Side-chain substitutions in a nanobody directed at a Spiroplasma zinc ribbon protein

The surface covered by the binder was made up of loops and helices, and combined aromatic and aliphatic side chains with polar and positively charged ones. It belonged to a zinc ribbon domain-containing protein from an unclassified Spiroplasma, and the sequence used may represent only one domain. All structures and binding outcomes described here were computed rather than measured.

Target sequence: MSDGNKNYKKCQSCALAINNDKNRGTNEDGTLSAKYCWHCYKNGQFTQPNINCDEMQQISFSFFKKQHPIKAFFFRKSYFKAIAKLSRWMDKNK

Starting nanobody sequence: EVQLVESGGGLVQAGGSLRLFCAASGFTLDFYAMAWLRQAPGKRREWVALIRIFGGTEYADSVKDRFTISRDNAKNTVSLQMNSLKPEDTAIYFCARDNRRGYDLWGQGTQVTVSS

Residues were numbered sequentially along each chain, without an antibody numbering scheme. The binder was a 116-residue nanobody, whose three recognition loops are termed CDR1, CDR2 and CDR3. Each variant was built on, and compared with, the best design so far, called the reference. The starting nanobody, which could not be placed on the target with confidence, was the first reference.

(1) The first variant had tyrosine in place of Arg52, in the binder's CDR2, where no starting contacts could be assigned. Per the model, this probably left affinity unaltered. The position of the nanobody remained uncertain, so exchanging a positive charge for an aromatic ring was not enough to define an interface. The reference was kept.

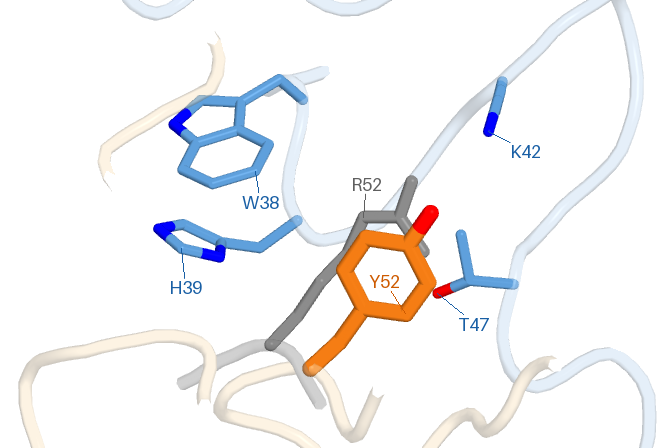
Tyrosine in place of binder Arg52, with the old side chain gray, the new one orange, and target Trp38, His39, Lys42 and Thr47 blue. Here and below, any dashes link polar atoms that lie close in one sampled model; only those that persist from model to model count as bonds in the text.

(2) Methionine was put in place of Glu58, another CDR2 residue without assignable contacts. The prediction was that this variant, if tested, would fall behind the reference. It too lacked a reliable placement, leaving no structural explanation, and it was set aside.

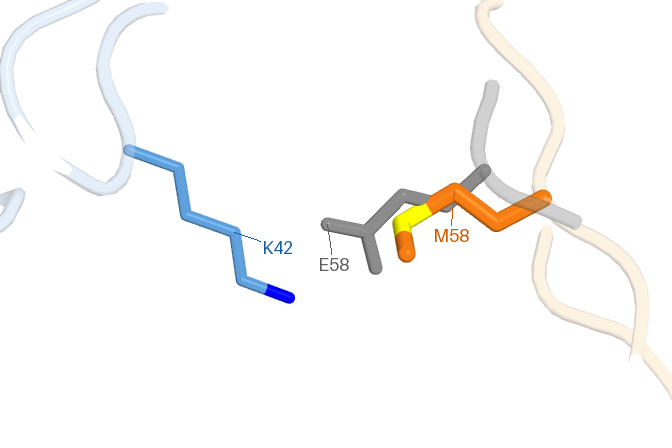
Methionine in place of binder Glu58, shown with target Lys42.

(3) Tyrosine in place of Arg52 was combined with leucine in place of Phe54, both in the still unplaced CDR2. This variant was expected to bind more avidly, and it became the reference. A defined complex emerged, with Tyr52 against target Trp38, His39 and Thr47, and Leu54 against target Cys14 and Ile59. Since tyrosine alone had made no difference, leucine supplied the gain, though it may have needed tyrosine alongside. Its smaller, branched side chain plausibly fitted this nonpolar patch better than a rigid ring.

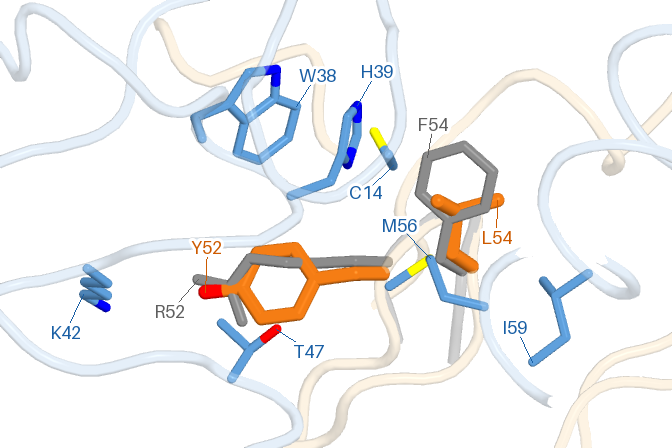
Tyrosine and leucine in place of binder Arg52 and Phe54, among target Cys14, Trp38, His39, Thr47 and Ile59.

(4) Glycine was introduced in place of Phe31, a CDR1 residue that lay against Phe63 and Gln67 on a target helix. The variant was predicted to be a worse binder and was not retained. Glycine only grazed target Phe63, suggesting that the lost ring had provided useful aromatic packing.

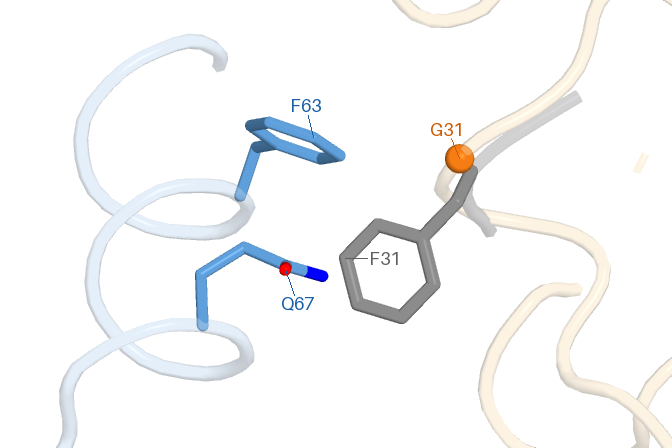
Glycine in place of binder Phe31, beside target Phe63 and Gln67.

(5) This variant carried tryptophan in place of Phe31 and leucine in place of Ala33, CDR1 residues that had met target Phe63 and Gln67, and target Trp38, respectively. The modeled complex suggested much looser binding, and the reference stood. No dependable binding orientation remained. Both side chains had grown, so crowding was a plausible cause, but neither could be blamed individually.

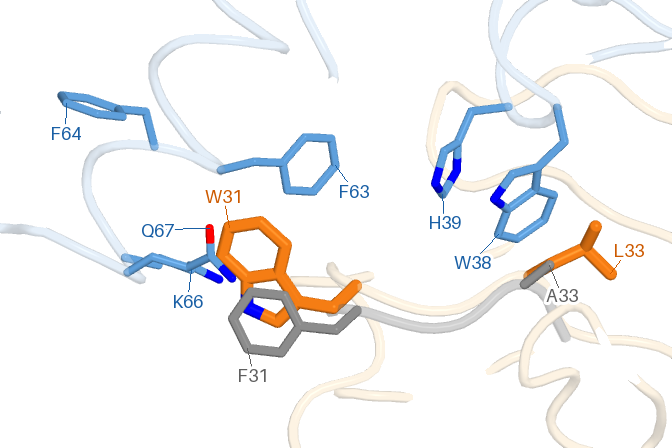
Tryptophan and leucine in place of binder Phe31 and Ala33, near target Trp38, Phe63 and Gln67.

(6) Isoleucine was put in place of both Thr57 in CDR2 and Arg100 in CDR3. The threonine had only brushed target Thr47, whereas the arginine hydrogen-bonded to the backbone of target Asp21, Lys22 and Arg24 and rested on Lys22 and Trp38. In the prediction, the pair seemed to hurt greatly, and it was dropped. The complex became ill-defined. An isoleucine side chain cannot donate hydrogen bonds, which made position 100 the likelier cause, although it was not tested separately.

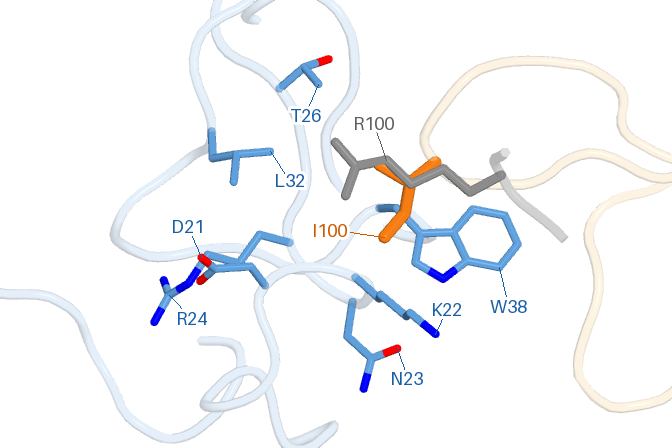
Isoleucine in place of binder Arg100, with target Asp21, Lys22, Arg24 and Trp38.

(7) Isoleucine in place of Phe31 altered the binder's contact with target Phe63 and Gln67. According to the model, it probably lowered affinity, so the reference was unchanged. The nanobody could no longer be positioned reliably. Hydrophobicity alone appeared insufficient here, perhaps because a branched side chain could not reproduce the flat face of the ring.

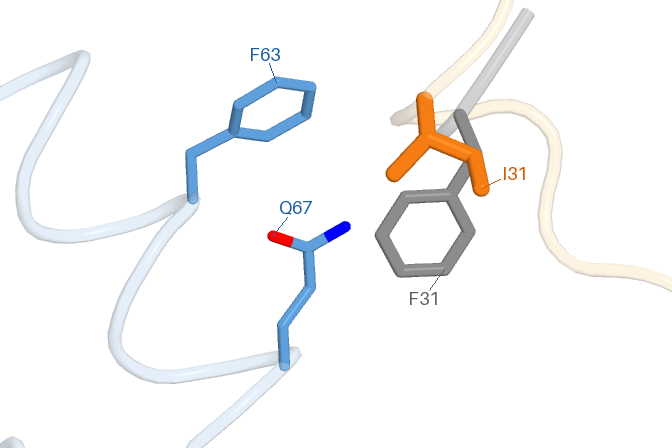
Isoleucine in place of binder Phe31, next to target Phe63 and Gln67.

(8) Serine in place of Phe31 was paired with phenylalanine in place of Leu54, changing the binder residues that faced target Phe63 and Gln67, and target Cys14 and Ile59. If tested, the variant was expected to trail the reference, and it was discarded. Its placement was uncertain. Earlier variants had favored both outgoing residues, so either substitution could have been responsible.

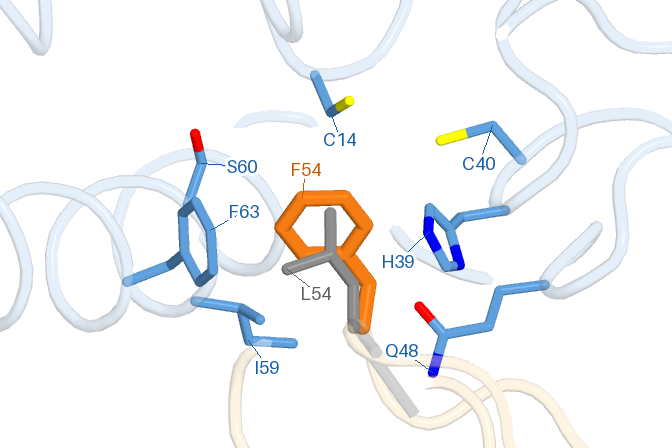
Phenylalanine in place of binder Leu54, among target Cys14, Gln48, Ile59 and Phe63.

(9) The binder received isoleucine in place of Tyr52, which had contacted target Trp38, His39 and Thr47, and asparagine in place of Asp98, a CDR3 residue also lying against Trp38. This variant was predicted to bind far less avidly and was not pursued. No trustworthy complex was obtained. Disturbing two partners of the same target tryptophan may have been too much, but the loss of the ring and the loss of the charge could not be separated.

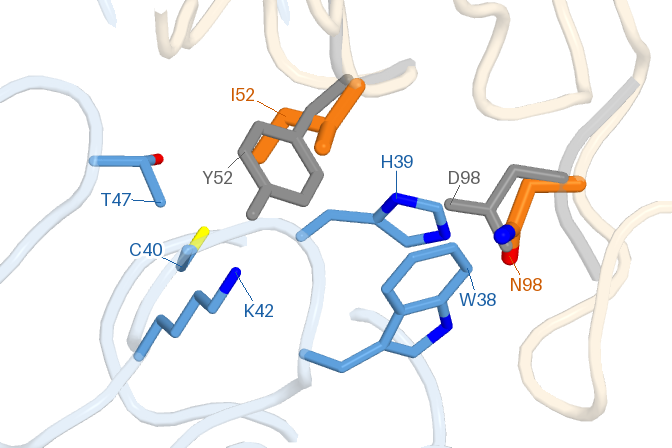
Isoleucine and asparagine in place of binder Tyr52 and Asp98, laid onto the reference pose beside target Trp38, His39 and Thr47.

(10) Methionine in place of Leu54 and glutamine in place of Thr57 altered two CDR2 residues, one packed against target Cys14 and Ile59 and the other marginally touching target Thr47. The variant was predicted to bind no differently, and the reference stayed. Met54 kept the leucine's contacts and also reached target Met56 and Phe63, while binder Asp30 came against Phe63 and Gln57 remained peripheral. The patch seemed to accept a flexible nonpolar side chain, without the added contacts bringing a net benefit.

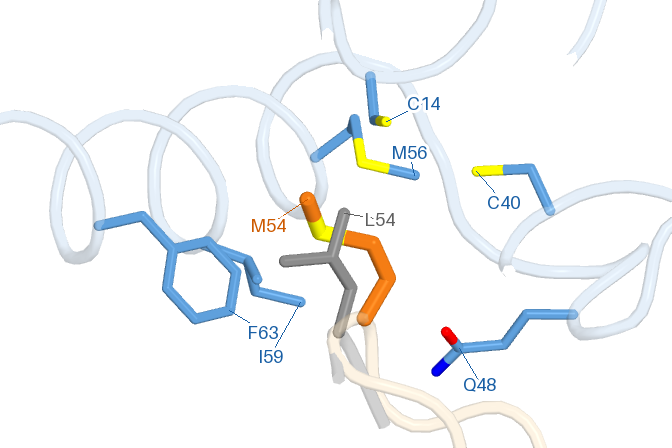
Methionine in place of binder Leu54, with target Cys14, Met56, Ile59 and Phe63.

(11) Phenylalanine was put in place of Gly56 in CDR2, whose backbone hydrogen-bonded to target Gln48, and isoleucine in place of Asn99 in CDR3, which scarcely met target Trp38. The modeled complex suggested essentially unchanged binding, and neither was carried forward. Phe56 lay against target Gln48, Ile51, Met56 and Ile59, while Ile99 remained at the edge of Trp38. The new packing may merely have compensated for the hydrogen bond, which was no longer seen.

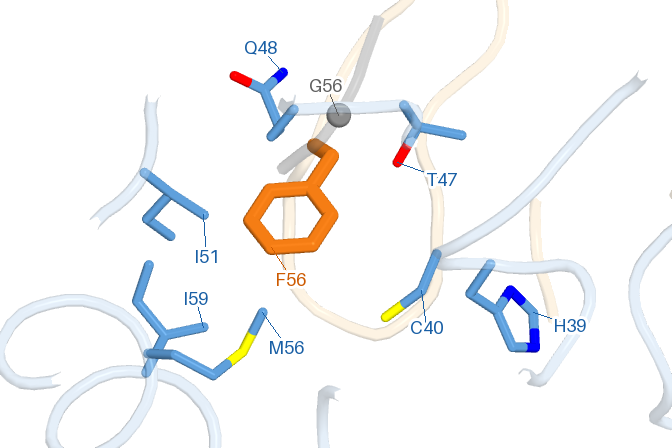
Phenylalanine in place of binder Gly56, near target Gln48, Ile51, Met56 and Ile59.

(12) Glutamate in place of Leu50, a CDR2 residue with no persistent target contact, accompanied asparagine in place of Arg100, which had engaged the target's Asp21 to Arg24 loop and Trp38. The pair seemed to help predicted binding and gave a new reference. Glu50 made no lasting contact either, while Asn100 retained a hydrogen bond to the target Lys22 backbone and the packing on Trp38. Binder Thr57 gained a backbone-to-backbone hydrogen bond with target Thr47, and target Lys42 lost its salt bridge to binder Glu58 but met Tyr52. A less positive binder may have suited this lysine-rich target, though neither substitution could be credited alone.

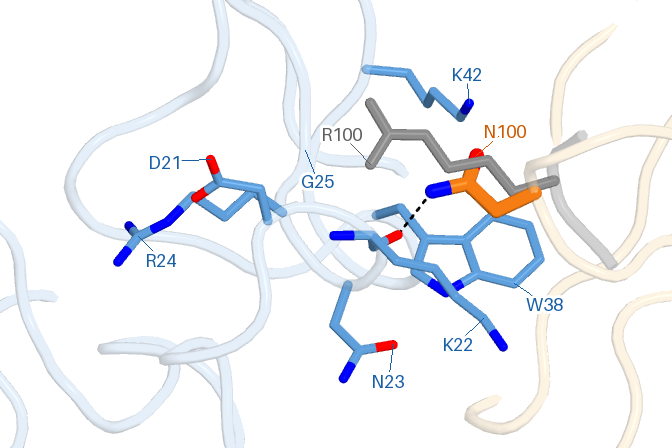
Asparagine in place of binder Arg100, with target Asp21, Lys22, Arg24 and Trp38.

(13) Methionine was again put in place of binder Glu58, which now rested against target Lys42 without a salt bridge. Per the model, this probably raised affinity, and the variant became the reference. Met58 packed against target Thr47, and binder Asn100 gained a hydrogen bond to the target Arg24 backbone, although the packing of binder Asp30 on target Lys66 and of Tyr52 on Lys42 lapsed. The contrast with variant 2 pointed to context: methionine may have become useful only once CDR2 was seated and the glutamate had lost its ionic pairing.

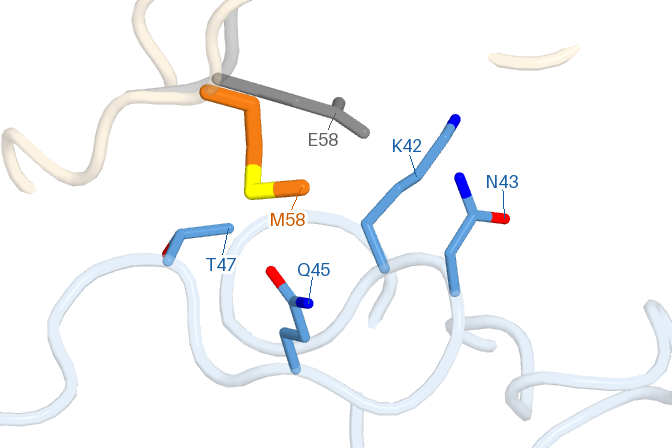
Methionine in place of binder Glu58, near target Lys42 and Thr47.

(14) Proline was introduced in place of Gly55, a CDR2 residue in slight contact with target Gln48. Were it tested, the variant was expected to come out far behind the reference, which was kept. Pro55 met target Ile59 and binder Met58 met Lys42, but the backbone of binder Leu54 lost its hydrogen bond to target Gln48. Proline's constrained backbone probably distorted a loop geometry that glycine had allowed.

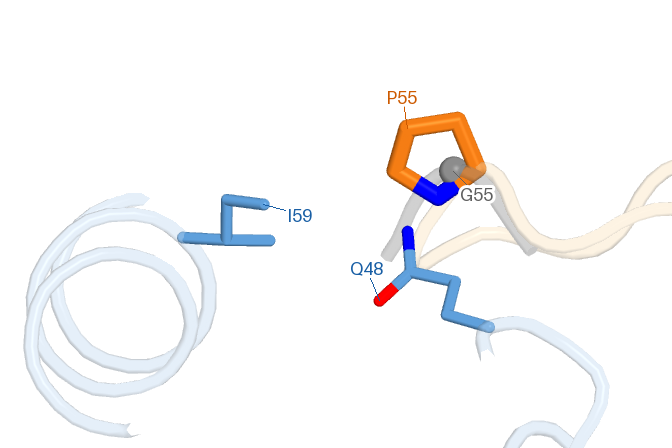
Proline in place of binder Gly55, with target Gln48 and Ile59.

(15) Serine in place of Tyr52 was combined with lysine in place of Asn100. Both original residues had lain against target Trp38, the tyrosine also touching His39 and Thr47 and the asparagine bonding to the Lys22 and Arg24 backbone. The variant was predicted to bind much less avidly and was set aside. Its orientation could not be resolved. Removal of the ring, a positive charge near basic target residues, or both might have accounted for this.

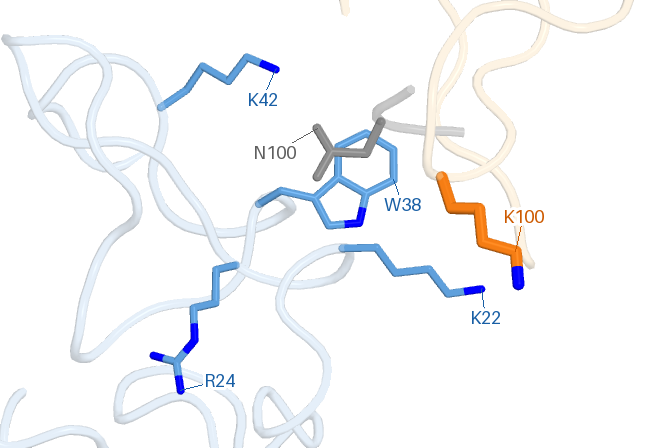
Serine-containing variant with lysine in place of binder Asn100, laid onto the reference pose near target Lys22, Arg24 and Trp38.

(16) In CDR1, tyrosine was put in place of Phe31, then touching target Phe63, Lys66 and Gln67, and valine in place of Ala33, which abutted target Trp38. The computed result was a far worse binder, and the reference was retained. Tyr31 kept only the Phe63 contact, Val33 still met Trp38, and binder Met58 reached target Lys42. As in variant 5, added bulk may have shifted CDR1, but the two effects were not distinguished.

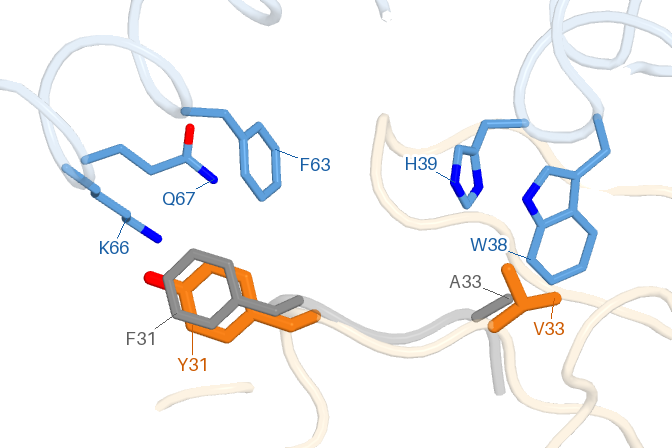
Tyrosine and valine in place of binder Phe31 and Ala33, with target Trp38, Phe63, Lys66 and Gln67.

The best design overall was variant 13, carrying Glu50, Tyr52, Leu54, Met58 and Asn100. It formed a confidently modeled interface and was predicted to bind far better than the starting nanobody.

Final nanobody sequence: EVQLVESGGGLVQAGGSLRLFCAASGFTLDFYAMAWLRQAPGKRREWVAEIYILGGTMYADSVKDRFTISRDNAKNTVSLQMNSLKPEDTAIYFCARDNNRGYDLWGQGTQVTVSS

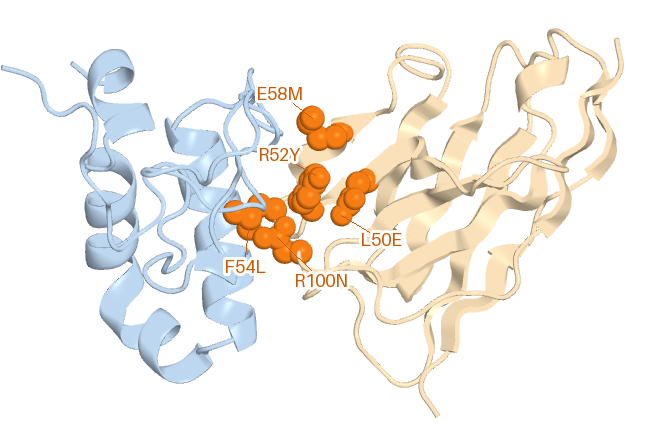
The final complex, with the target pale blue, the binder pale orange, and side chains differing from the start as orange spheres.

The predictions favored a binder that surrounded target Trp38 with a tyrosine at position 52, a small alanine at 33, aspartate at 98 and asparagine at 100, although these preferences came largely from paired substitutions. On the target's helical face, they favored phenylalanine at binder position 31, against Phe63, Lys66 and Gln67, and leucine or possibly methionine at 54, against Cys14, Ile59 and Phe63. In the final model, binder Ile53 also packed against target His39 and Phe63, Asp30 formed a salt bridge with Lys66, and Arg101 rested on Lys22.

The target's loops called for hydrogen bonds: from a neutral polar side chain at binder position 100 to the Lys22 and Arg24 backbone, and from the binder backbone at 54 and 57 to Gln48 and Thr47. Methionine at 58 was favored only with that arrangement established. The predictions argued against proline at 55 and against replacing Phe31, and, less directly, against enlarging Ala33, removing the ring at 52, or placing isoleucine or lysine at 100. Extra nonpolar contacts from positions 54 and 56 brought no predicted advantage in the combinations tried.